Target, phosphoserine phosphatase 1: MKYLILVRHAKSDWGNPSLRDFDRPLNERGKKDAPEMAGRLKSKKIKIDGIYTSAAKRAAKTAKAFAETMDIKNKHFHFKEDLYLASPEIFQEVITDADNDYETIALFSHNEGITYFANRLTNVRIDNIPTCGVFAVKINCDRWKDFEKAEKEFWFFDYPKNVTTAS

Starting nanobody, numbered sequentially along its chain: EVQLVESGGGLVQPGGSLRLSCAASGFTFSRSPMYWVRQAPGKGLEWVSEINGRTNITKYPDSVKGRFTISRDNAKNTLYLQMNSLRPEDTAVYYCAKLRLTFYGVTGDYRGQGTLVTVSS

Computed backbone of the complex, before any changes:
Amino acid sequence: MKYLILVRHAKSDWGNPSLRDFDRPLNERGKKDAPEMAGRLKSKKIKIDGIYTSAAKRAAKTAKAFAETMDIKNKHFHFKEDLYLASPEIFQEVITDADNDYETIALFSHNEGITYFANRLTNVRIDNIPTCGVFAVKINCDRWKDFEKAEKEFWFFDYPKNVTTAS
Amino acid sequence: EVQLVESGGGLVQPGGSLRLSCAASGFTFSRSPMYWVRQAPGKGLEWVSEINGRTNITKYPDSVKGRFTISRDNAKNTLYLQMNSLRPEDTAVYYCAKLRLTFYGVTGDYRGQGTLVTVSS
Repeated sequence: MKYLILVRHAKSDWGNPSLRDFDRPLNERGKKDAPEMAGRLKSKKIKIDGIYTSAAKRAAKTAKAFAETMDIKNKHFHFKEDLYLASPEIFQEVITDADNDYETIALFSHNEGITYFANRLTNVRIDNIPTCGVFAVKINCDRWKDFEKAEKEFWFFDYPKNVTTAS
Repeated sequence: EVQLVESGGGLVQPGGSLRLSCAASGFTFSRSPMYWVRQAPGKGLEWVSEINGRTNITKYPDSVKGRFTISRDNAKNTLYLQMNSLRPEDTAVYYCAKLRLTFYGVTGDYRGQGTLVTVSS
């Protein structure tokens, strides 16, 4: 059994129009939400073995907050240029190439591709993954390269304003 | 080794057009976001366009939106900037750029030598 966690980057700052999109940072809410959402995963006893993140500043900072909160070592933290504004096909490629020593992986990326991809995985349909939203599925396979044809089961969906999962 | 070589700059009258090219090597061009940045005399670097590697999503600041078009040819490892309706304030050295991504994250950009665009009556 493999476990896939999809995370949309936390809320970003639009206040400096001279920054290129790639360099746009988290805003104050995003800086707060990222460690809080990571803390919710930790309280569920979820262990992330590997992180694959877009290298865009907002996604990388979100992923680093998760790594720090969940005690994930740098050797298990990977930048994937392809995850910047990725399409669903790119998500599938990153997952199928993931390290098989990882049972649980988390991918950090952007809308709208991340929402479109999440809606392909199971019979669960969501309108939108909000910023710092976490969409998770269980994959009935032993190897990530078998991901595409493997049976997939919805696990959970959580996001900063979801008060029903707050402890 | 990452190499970026810009060309196509020159002297043009206001309202004119130019097309810049950037030959790229030393990395997987088709997967890399690419950028054009410029530096006017006595000013800092200003980004002027971005294109995604795989999705071809493009982005522009308001100063050039509608006038400049970034494009790429992945078969030729070449990045382009089509500049229309040029203004004197577009006068600058134009650089093609790629992120320098390391194991520790983004540490800056690779840039070429630049190509000079002068917009003058």

All structures and outcomes below were predicted by a model, and none was measured in a laboratory.

The first candidate carried K59V+D109W. In the starting binder, Lys59 of CDR2 lay against target Asp21 and formed a salt bridge with it, while Asp109 of CDR3 paired with target Arg20. Predicted affinity fell sharply, and the starting design was retained. The model could not place the mutant reliably. Replacing two complementary charges with hydrophobic groups may have been costly, but the two effects could not be separated.

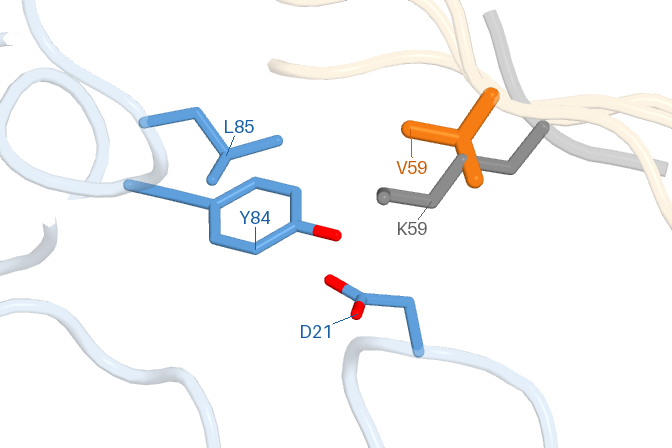
The K59V site with target Asp21, Tyr84 and Leu85, showing the old side chain in gray, the new one in orange and target residues in blue. These views use one predicted model apiece and draw its polar contacts as dashes; the text goes by what most predictions agree on, which may be fewer bonds.

R54T altered a CDR2 arginine that formed salt bridges with target Asp82 and Glu93 and rested against Ile90. Predicted affinity was essentially unchanged, and the mutation was not adopted. Threonine preserved only the Ile90 contact. The salt bridges therefore seemed to add little net benefit, perhaps because pairing charges also costs them hydration.

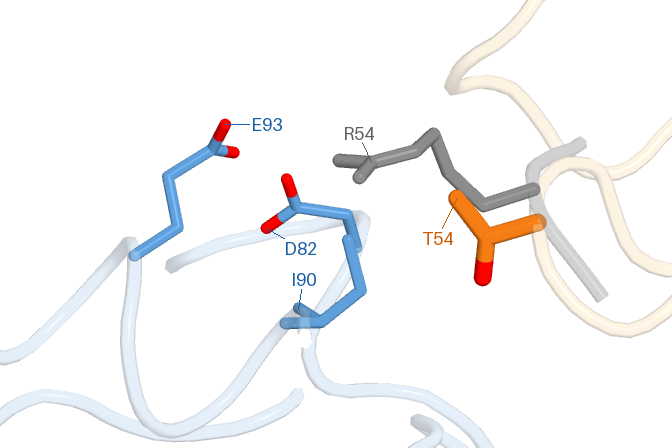
R54T beside target Asp82, Ile90 and Glu93.

N52Y+R54G replaced the same arginine together with CDR2 Asn52, which hydrogen-bonded to the backbone of target Tyr84. By the model, this candidate was much less likely to bind than the starting design. No dependable binding geometry emerged. Since Arg54 had proved replaceable, crowding by tyrosine or extra loop flexibility from glycine was a plausible cause.

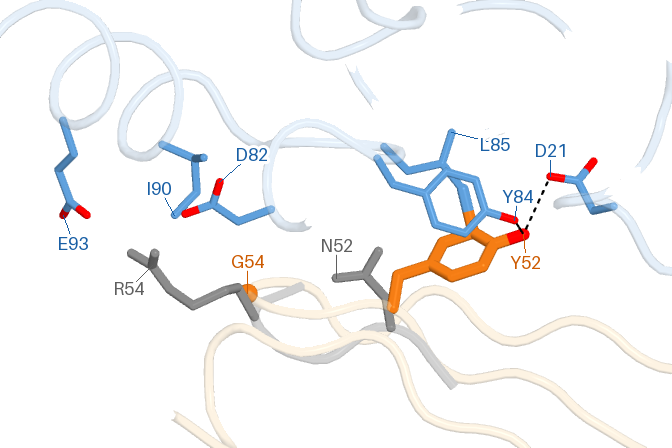
N52Y+R54G among target Asp21, Asp82, Tyr84, Leu85, Ile90 and Glu93.

In K59G+G105S, the binder gave up the lysine paired with target Asp21 and a CDR3 glycine that grazed target Phe79. The combination was computed to be strongly unfavorable. Its contacts could not be assigned with confidence. As in the first candidate, removal of the long side chain beside Asp21 was a possible cause, although the second mutation again confounded the comparison.

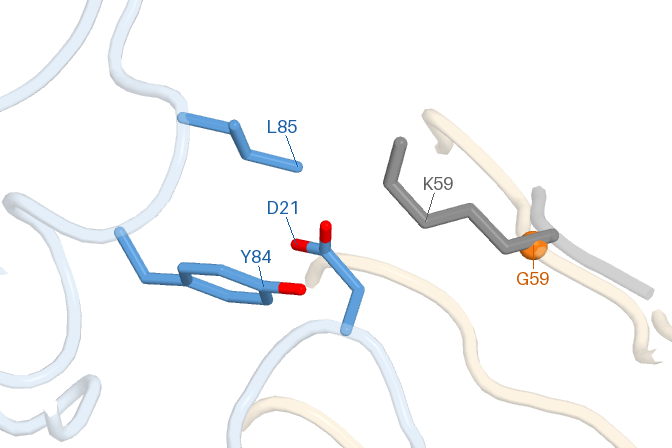
K59G near target Asp21, Tyr84 and Leu85.

T55M lengthened a CDR2 residue that sat against target Ala86. The candidate was expected to be a weaker binder than the starting design. Methionine contacted target Ser87 instead, and the hydrogen bond from binder Asn52 moved from the backbone of target Tyr84 to that of Leu85. This suggested that the longer side chain shifted the loop into a poorer fit.

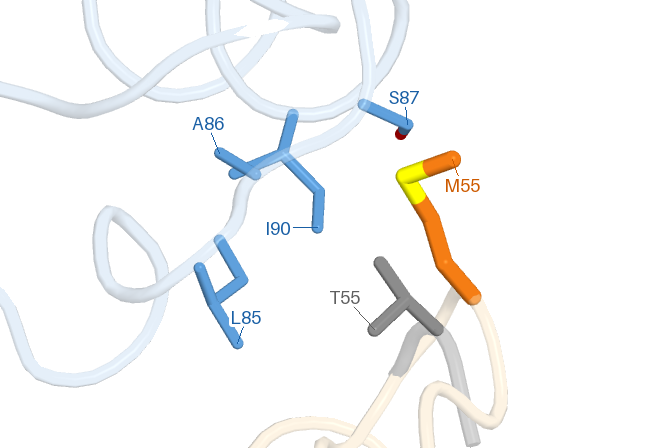
T55M with target Leu85, Ala86, Ser87 and Ile90.

P33L+F103E changed CDR1 Pro33, which contacted target Glu81 and Tyr84, and CDR3 Phe103, which only brushed target Asn74, Lys75 and Phe79. Predicted affinity rose, and this became the best design so far. Leu33 lay against target Phe22 and Tyr84 and hydrogen-bonded to Glu81 through its backbone, while Glu103 remained peripheral. Binder Tyr35 gained a hydrogen bond to target Arg20, although Lys59 and Asp109 lost their salt bridges. Leucine offers a longer hydrophobic reach and the backbone NH that proline lacks, which could explain the gain, but neither mutation was tested alone.

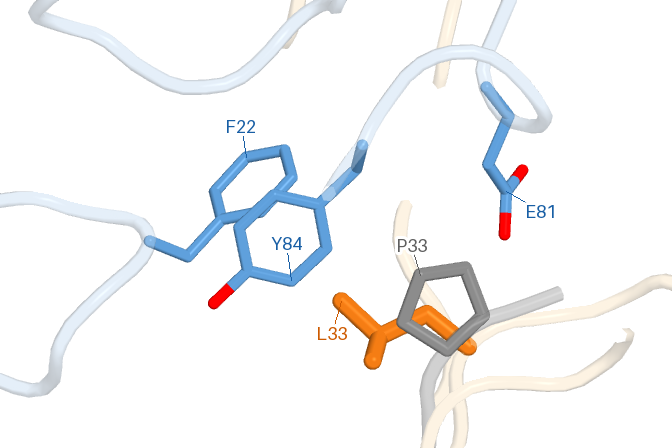
P33L next to target Phe22, Glu81 and Tyr84.

On this new background, R54Y+K59W placed aromatic rings in CDR2, where Arg54 had engaged target Asp82, Glu93 and Ile90 and Lys59 still touched Asp21. Predicted affinity was lower, so neither was kept. Tyr54 retained only the Ile90 contact, and Trp59 spread over target Asp21, Tyr84 and Leu85. Salt bridges appeared elsewhere, but binder Tyr35 lost its hydrogen bond to Arg20. The rings may have suited these acidic surroundings less well than flexible basic side chains.

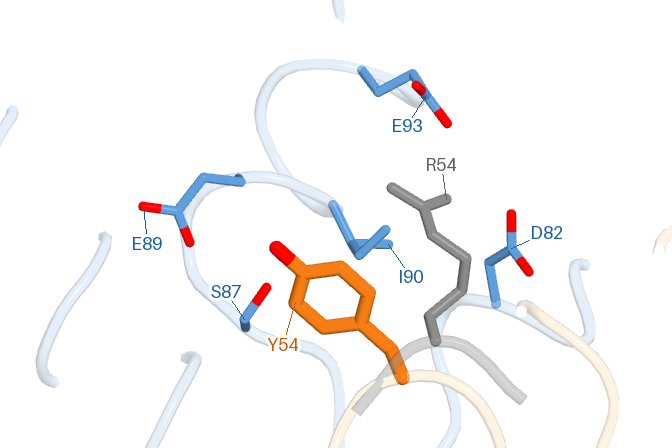
R54Y with target Asp82, Ser87, Glu89, Ile90 and Glu93.

R31D+G105V reversed the charge of CDR1 Arg31, a salt-bridge partner of target Asp82, and enlarged the glycine near target Phe79. The model rated binding far less likely than for the best design so far and did not settle on a reliable complex. Repulsion between Asp31 and the target's carboxylates was a reasonable explanation, though valine might also have strained CDR3.

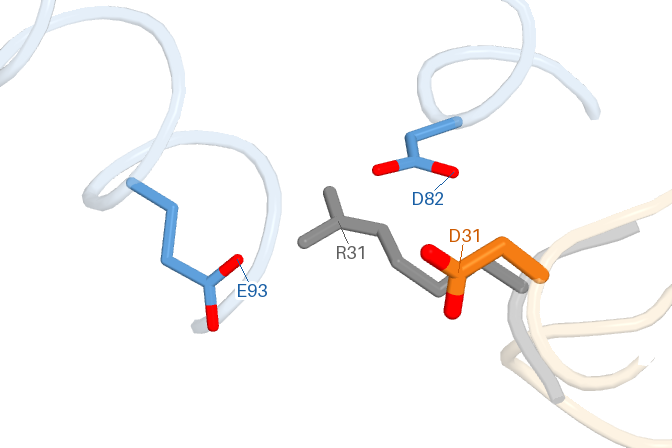
R31D near target Asp82 and Glu93.

Y35I+R54Y removed the CDR1 tyrosine that lay against and hydrogen-bonded to target Arg20, along with the arginine facing target Asp82, Glu93 and Ile90. The pair was computed to be unfavorable. Ile35 scarcely reached Arg20, and Tyr54 again kept only Ile90. Weaker engagement of Arg20 may have mattered, but R54Y, shared with an earlier unfavorable candidate, could equally have contributed.

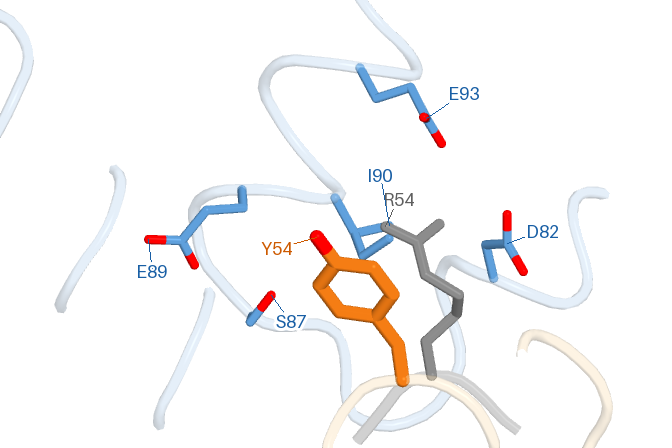
The R54Y site and target Asp82, Ser87, Glu89, Ile90 and Glu93.

I57P substituted a CDR2 isoleucine that rested on target Leu85. Predicted affinity fell. Proline made no persistent contact with the target, and binder Leu101 lost touch with target Glu81. Loss of the hydrophobic pairing with Leu85 was the simplest explanation, possibly compounded by proline's restriction of the backbone.

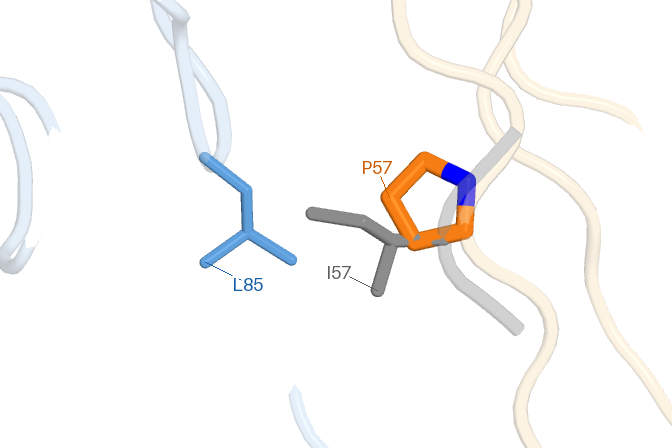
I57P beside target Leu85.

L99N+R100K changed neighboring CDR3 residues, of which Leu99 contacted target Phe22 and Arg100 had no consistent partner on the target. This candidate was expected to be a stronger binder, and both mutations were carried forward. Asn99 stayed against Phe22 and added hydrogen bonds to target Arg20 and Glu81, although binder Tyr35 lost its hydrogen bond and Leu101 some of its contacts. A small amide plausibly suited a site flanked by opposite charges, but an indirect contribution from Lys100 could not be excluded.

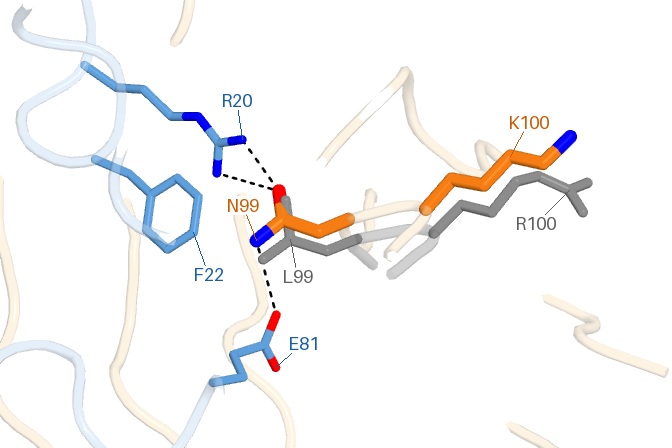
L99N+R100K with target Arg20, Phe22 and Glu81.

R31Y+N52F replaced binder Arg31, by now paired with both target Asp82 and Glu93, and Asn52, still bonded to the backbone of target Tyr84. Predicted affinity was far lower than for the best design so far. Tyr31 only skimmed target Glu81 and Asp82, while Phe52 met Tyr84 and Leu85, and binder Glu50 exchanged its packing against Tyr84 for contact with target Arg20. Both the lost charge pairs and excess bulk at position 52 were plausible causes.

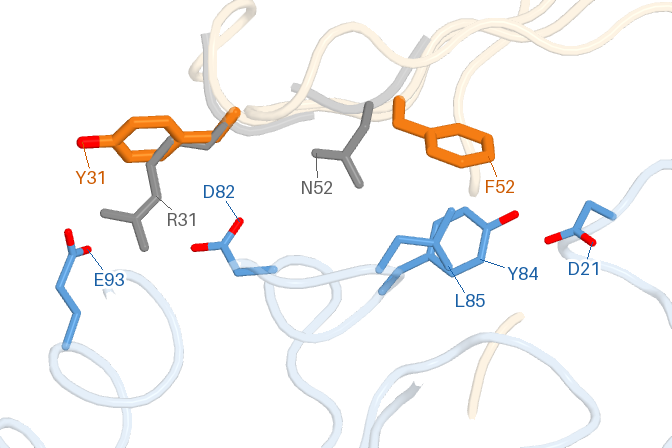
R31Y+N52F among target Asp21, Asp82, Tyr84, Leu85 and Glu93.

R31T+L101F changed the same arginine and CDR3 Leu101, which lay against target Phe79. By the model, the candidate was less likely to bind. Thr31 hardly reached target Asp82, Phe101 contacted target Ala55 and Glu81 instead of Phe79, and binder Asn99 lost its hydrogen bond to Glu81. The ring's new contacts apparently did not make up for the polar interactions lost.

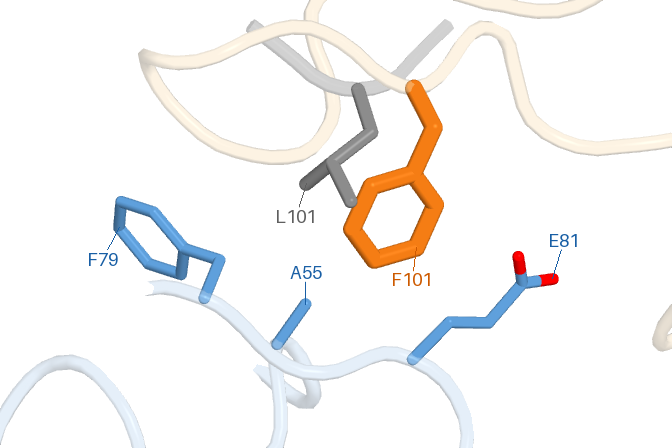
L101F near target Ala55, Phe79 and Glu81.

N99Y exchanged the CDR3 asparagine that hydrogen-bonded to target Arg20 and Glu81 and touched Phe22. The mutation was computed to be unfavorable. Tyrosine covered target Phe22, Ala55 and Glu81 but made neither hydrogen bond. This single change supported the view that a compact polar group served the site better than additional contact surface.

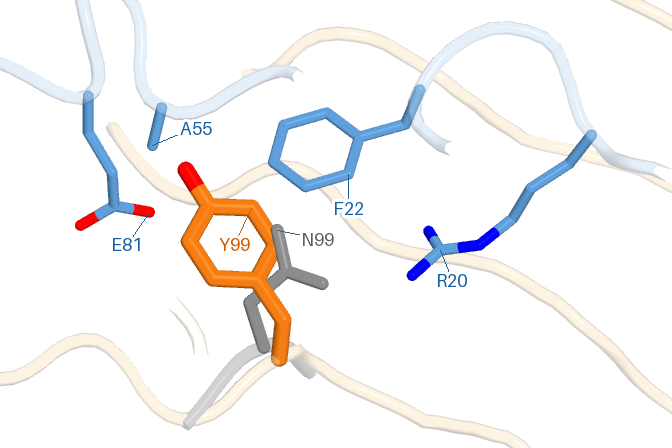
N99Y with target Arg20, Phe22, Ala55 and Glu81.

N52V replaced the CDR2 amide bonded to the backbone of target Tyr84. Predicted affinity was higher, making this the best design so far. Valine nestled against target Tyr84 and Leu85. The gain came despite further lost hydrogen bonds, from framework Trp47 to the backbone of target Ser18 and Leu19 and from binder Asn99 to Glu81. A compact hydrophobic group probably fitted this patch without the crowding suspected for tyrosine and phenylalanine.

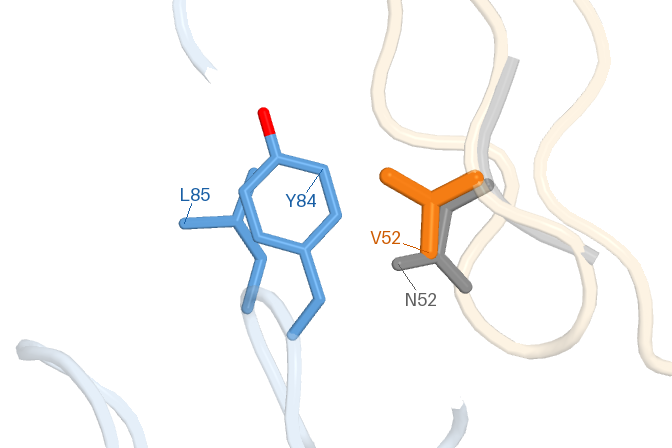
N52V beside target Tyr84 and Leu85.

L33K introduced a charge in CDR1, where leucine contacted target Phe22 and Tyr84 and made a backbone hydrogen bond to Glu81. Predicted affinity fell steeply, and leucine was retained. Lysine preserved those contacts but brought its positive charge close to target Arg20, and binder Asn99 lost contact with Phe22. Repulsion, together with the cost of confining a charge beside aromatic rings, was the likely reason.

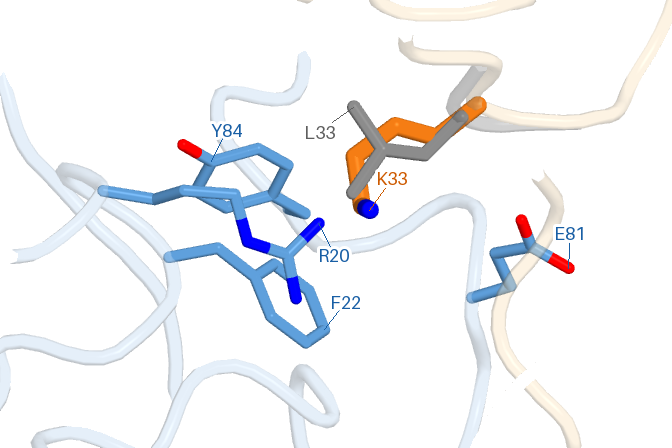
L33K among target Arg20, Phe22, Glu81 and Tyr84.

R31K+N99F altered the binder arginine paired with target Asp82 and Glu93 and the asparagine engaging target Arg20 and Phe22. A weaker binder was expected. Lys31 remained positive but only grazed target Glu81 and Asp82, while Phe99 contacted Phe22 and Glu81 without bonding to Arg20. Arginine's reach and forked tip may have mattered beyond its charge, although N99Y suggested that an aromatic residue at position 99 could explain the result alone.

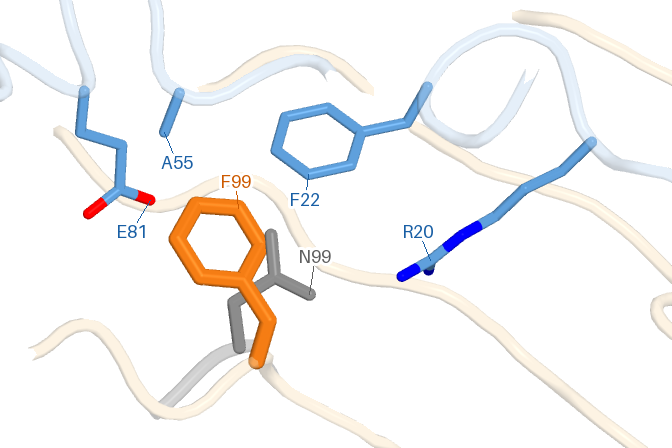
N99F with target Arg20, Phe22, Ala55 and Glu81.

E103D+G105P changed two CDR3 residues that each made only glancing contact with target Phe79. Predicted affinity was lower, and the pair was not adopted. Asp103 remained marginal and Pro105 had no lasting contact. Binder Tyr104 settled against target Ala60, Lys64 and Phe79, while Leu101 left Phe79 and Val106 left Phe22. Proline may have reshaped the loop at the expense of more useful hydrophobic contacts, though its effect was not isolated.

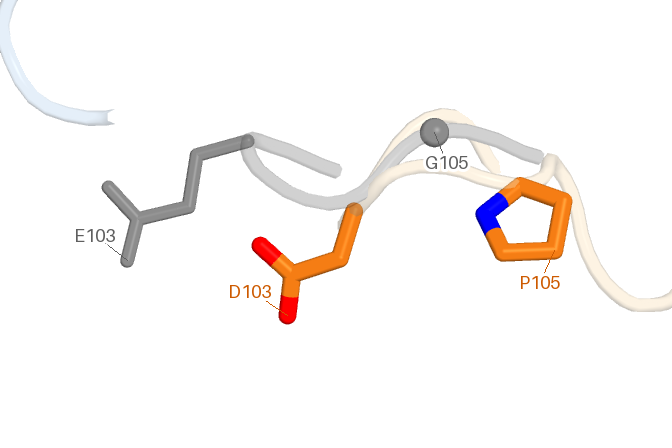
E103D+G105P, with the previous binder superimposed on the new pose and no target residue near enough to be drawn.

The best design overall combined P33L+N52V+L99N+R100K+F103E. Its predicted affinity was far higher than that of the starting nanobody, and its interface was modelled with confidence.

Final sequence: EVQLVESGGGLVQPGGSLRLSCAASGFTFSRSLMYWVRQAPGKGLEWVSEIVGRTNITKYPDSVKGRFTISRDNAKNTLYLQMNSLRPEDTAVYYCAKNKLTEYGVTGDYRGQGTLVTVSS

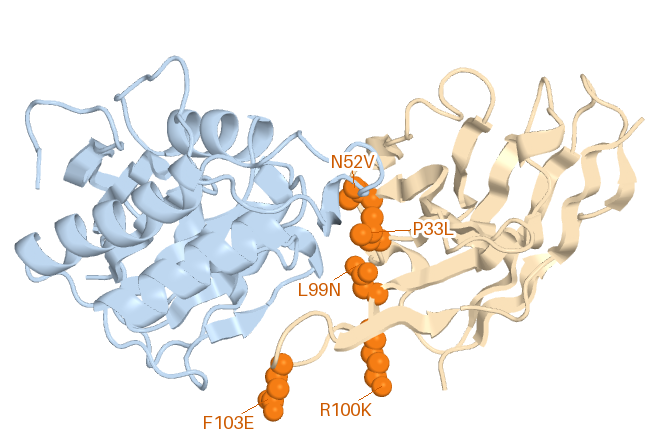
The whole final complex, with the target in pale blue, the binder in pale orange and side chains that differ from the start as orange spheres.

Taken together, the predictions favored aliphatic binder side chains against the target's Phe22, Tyr84 and Leu85: leucine at position 33, valine at 52 and isoleucine at 57. In CDR3, Val106 added to the Phe22 contact and Leu101 covered target Phe79 and Glu81. Around these, the model preferred a small hydrogen-bonding residue at 99 facing target Arg20, threonine over the longer methionine at 55, and probably arginine at 31 for target Asp82 and Glu93. Binder Tyr35 and Trp47 stayed against Arg20, Glu50 against Tyr84 and Lys59 against Asp21, although positions 31, 35 and 59 were changed only alongside other mutations, and 47 and 50 never. Arg54 could give way to threonine despite its salt bridges.

The predictions disfavored a positive charge at binder position 33, proline at 57 and aromatic rings at 99. Candidates with aromatics at 52 or 54, or with any of the tested replacements for Gly105, also fared poorly, though always with a second mutation present. In the model, matching side-chain size and polarity to each site appeared to count for more than enlarging the contact surface.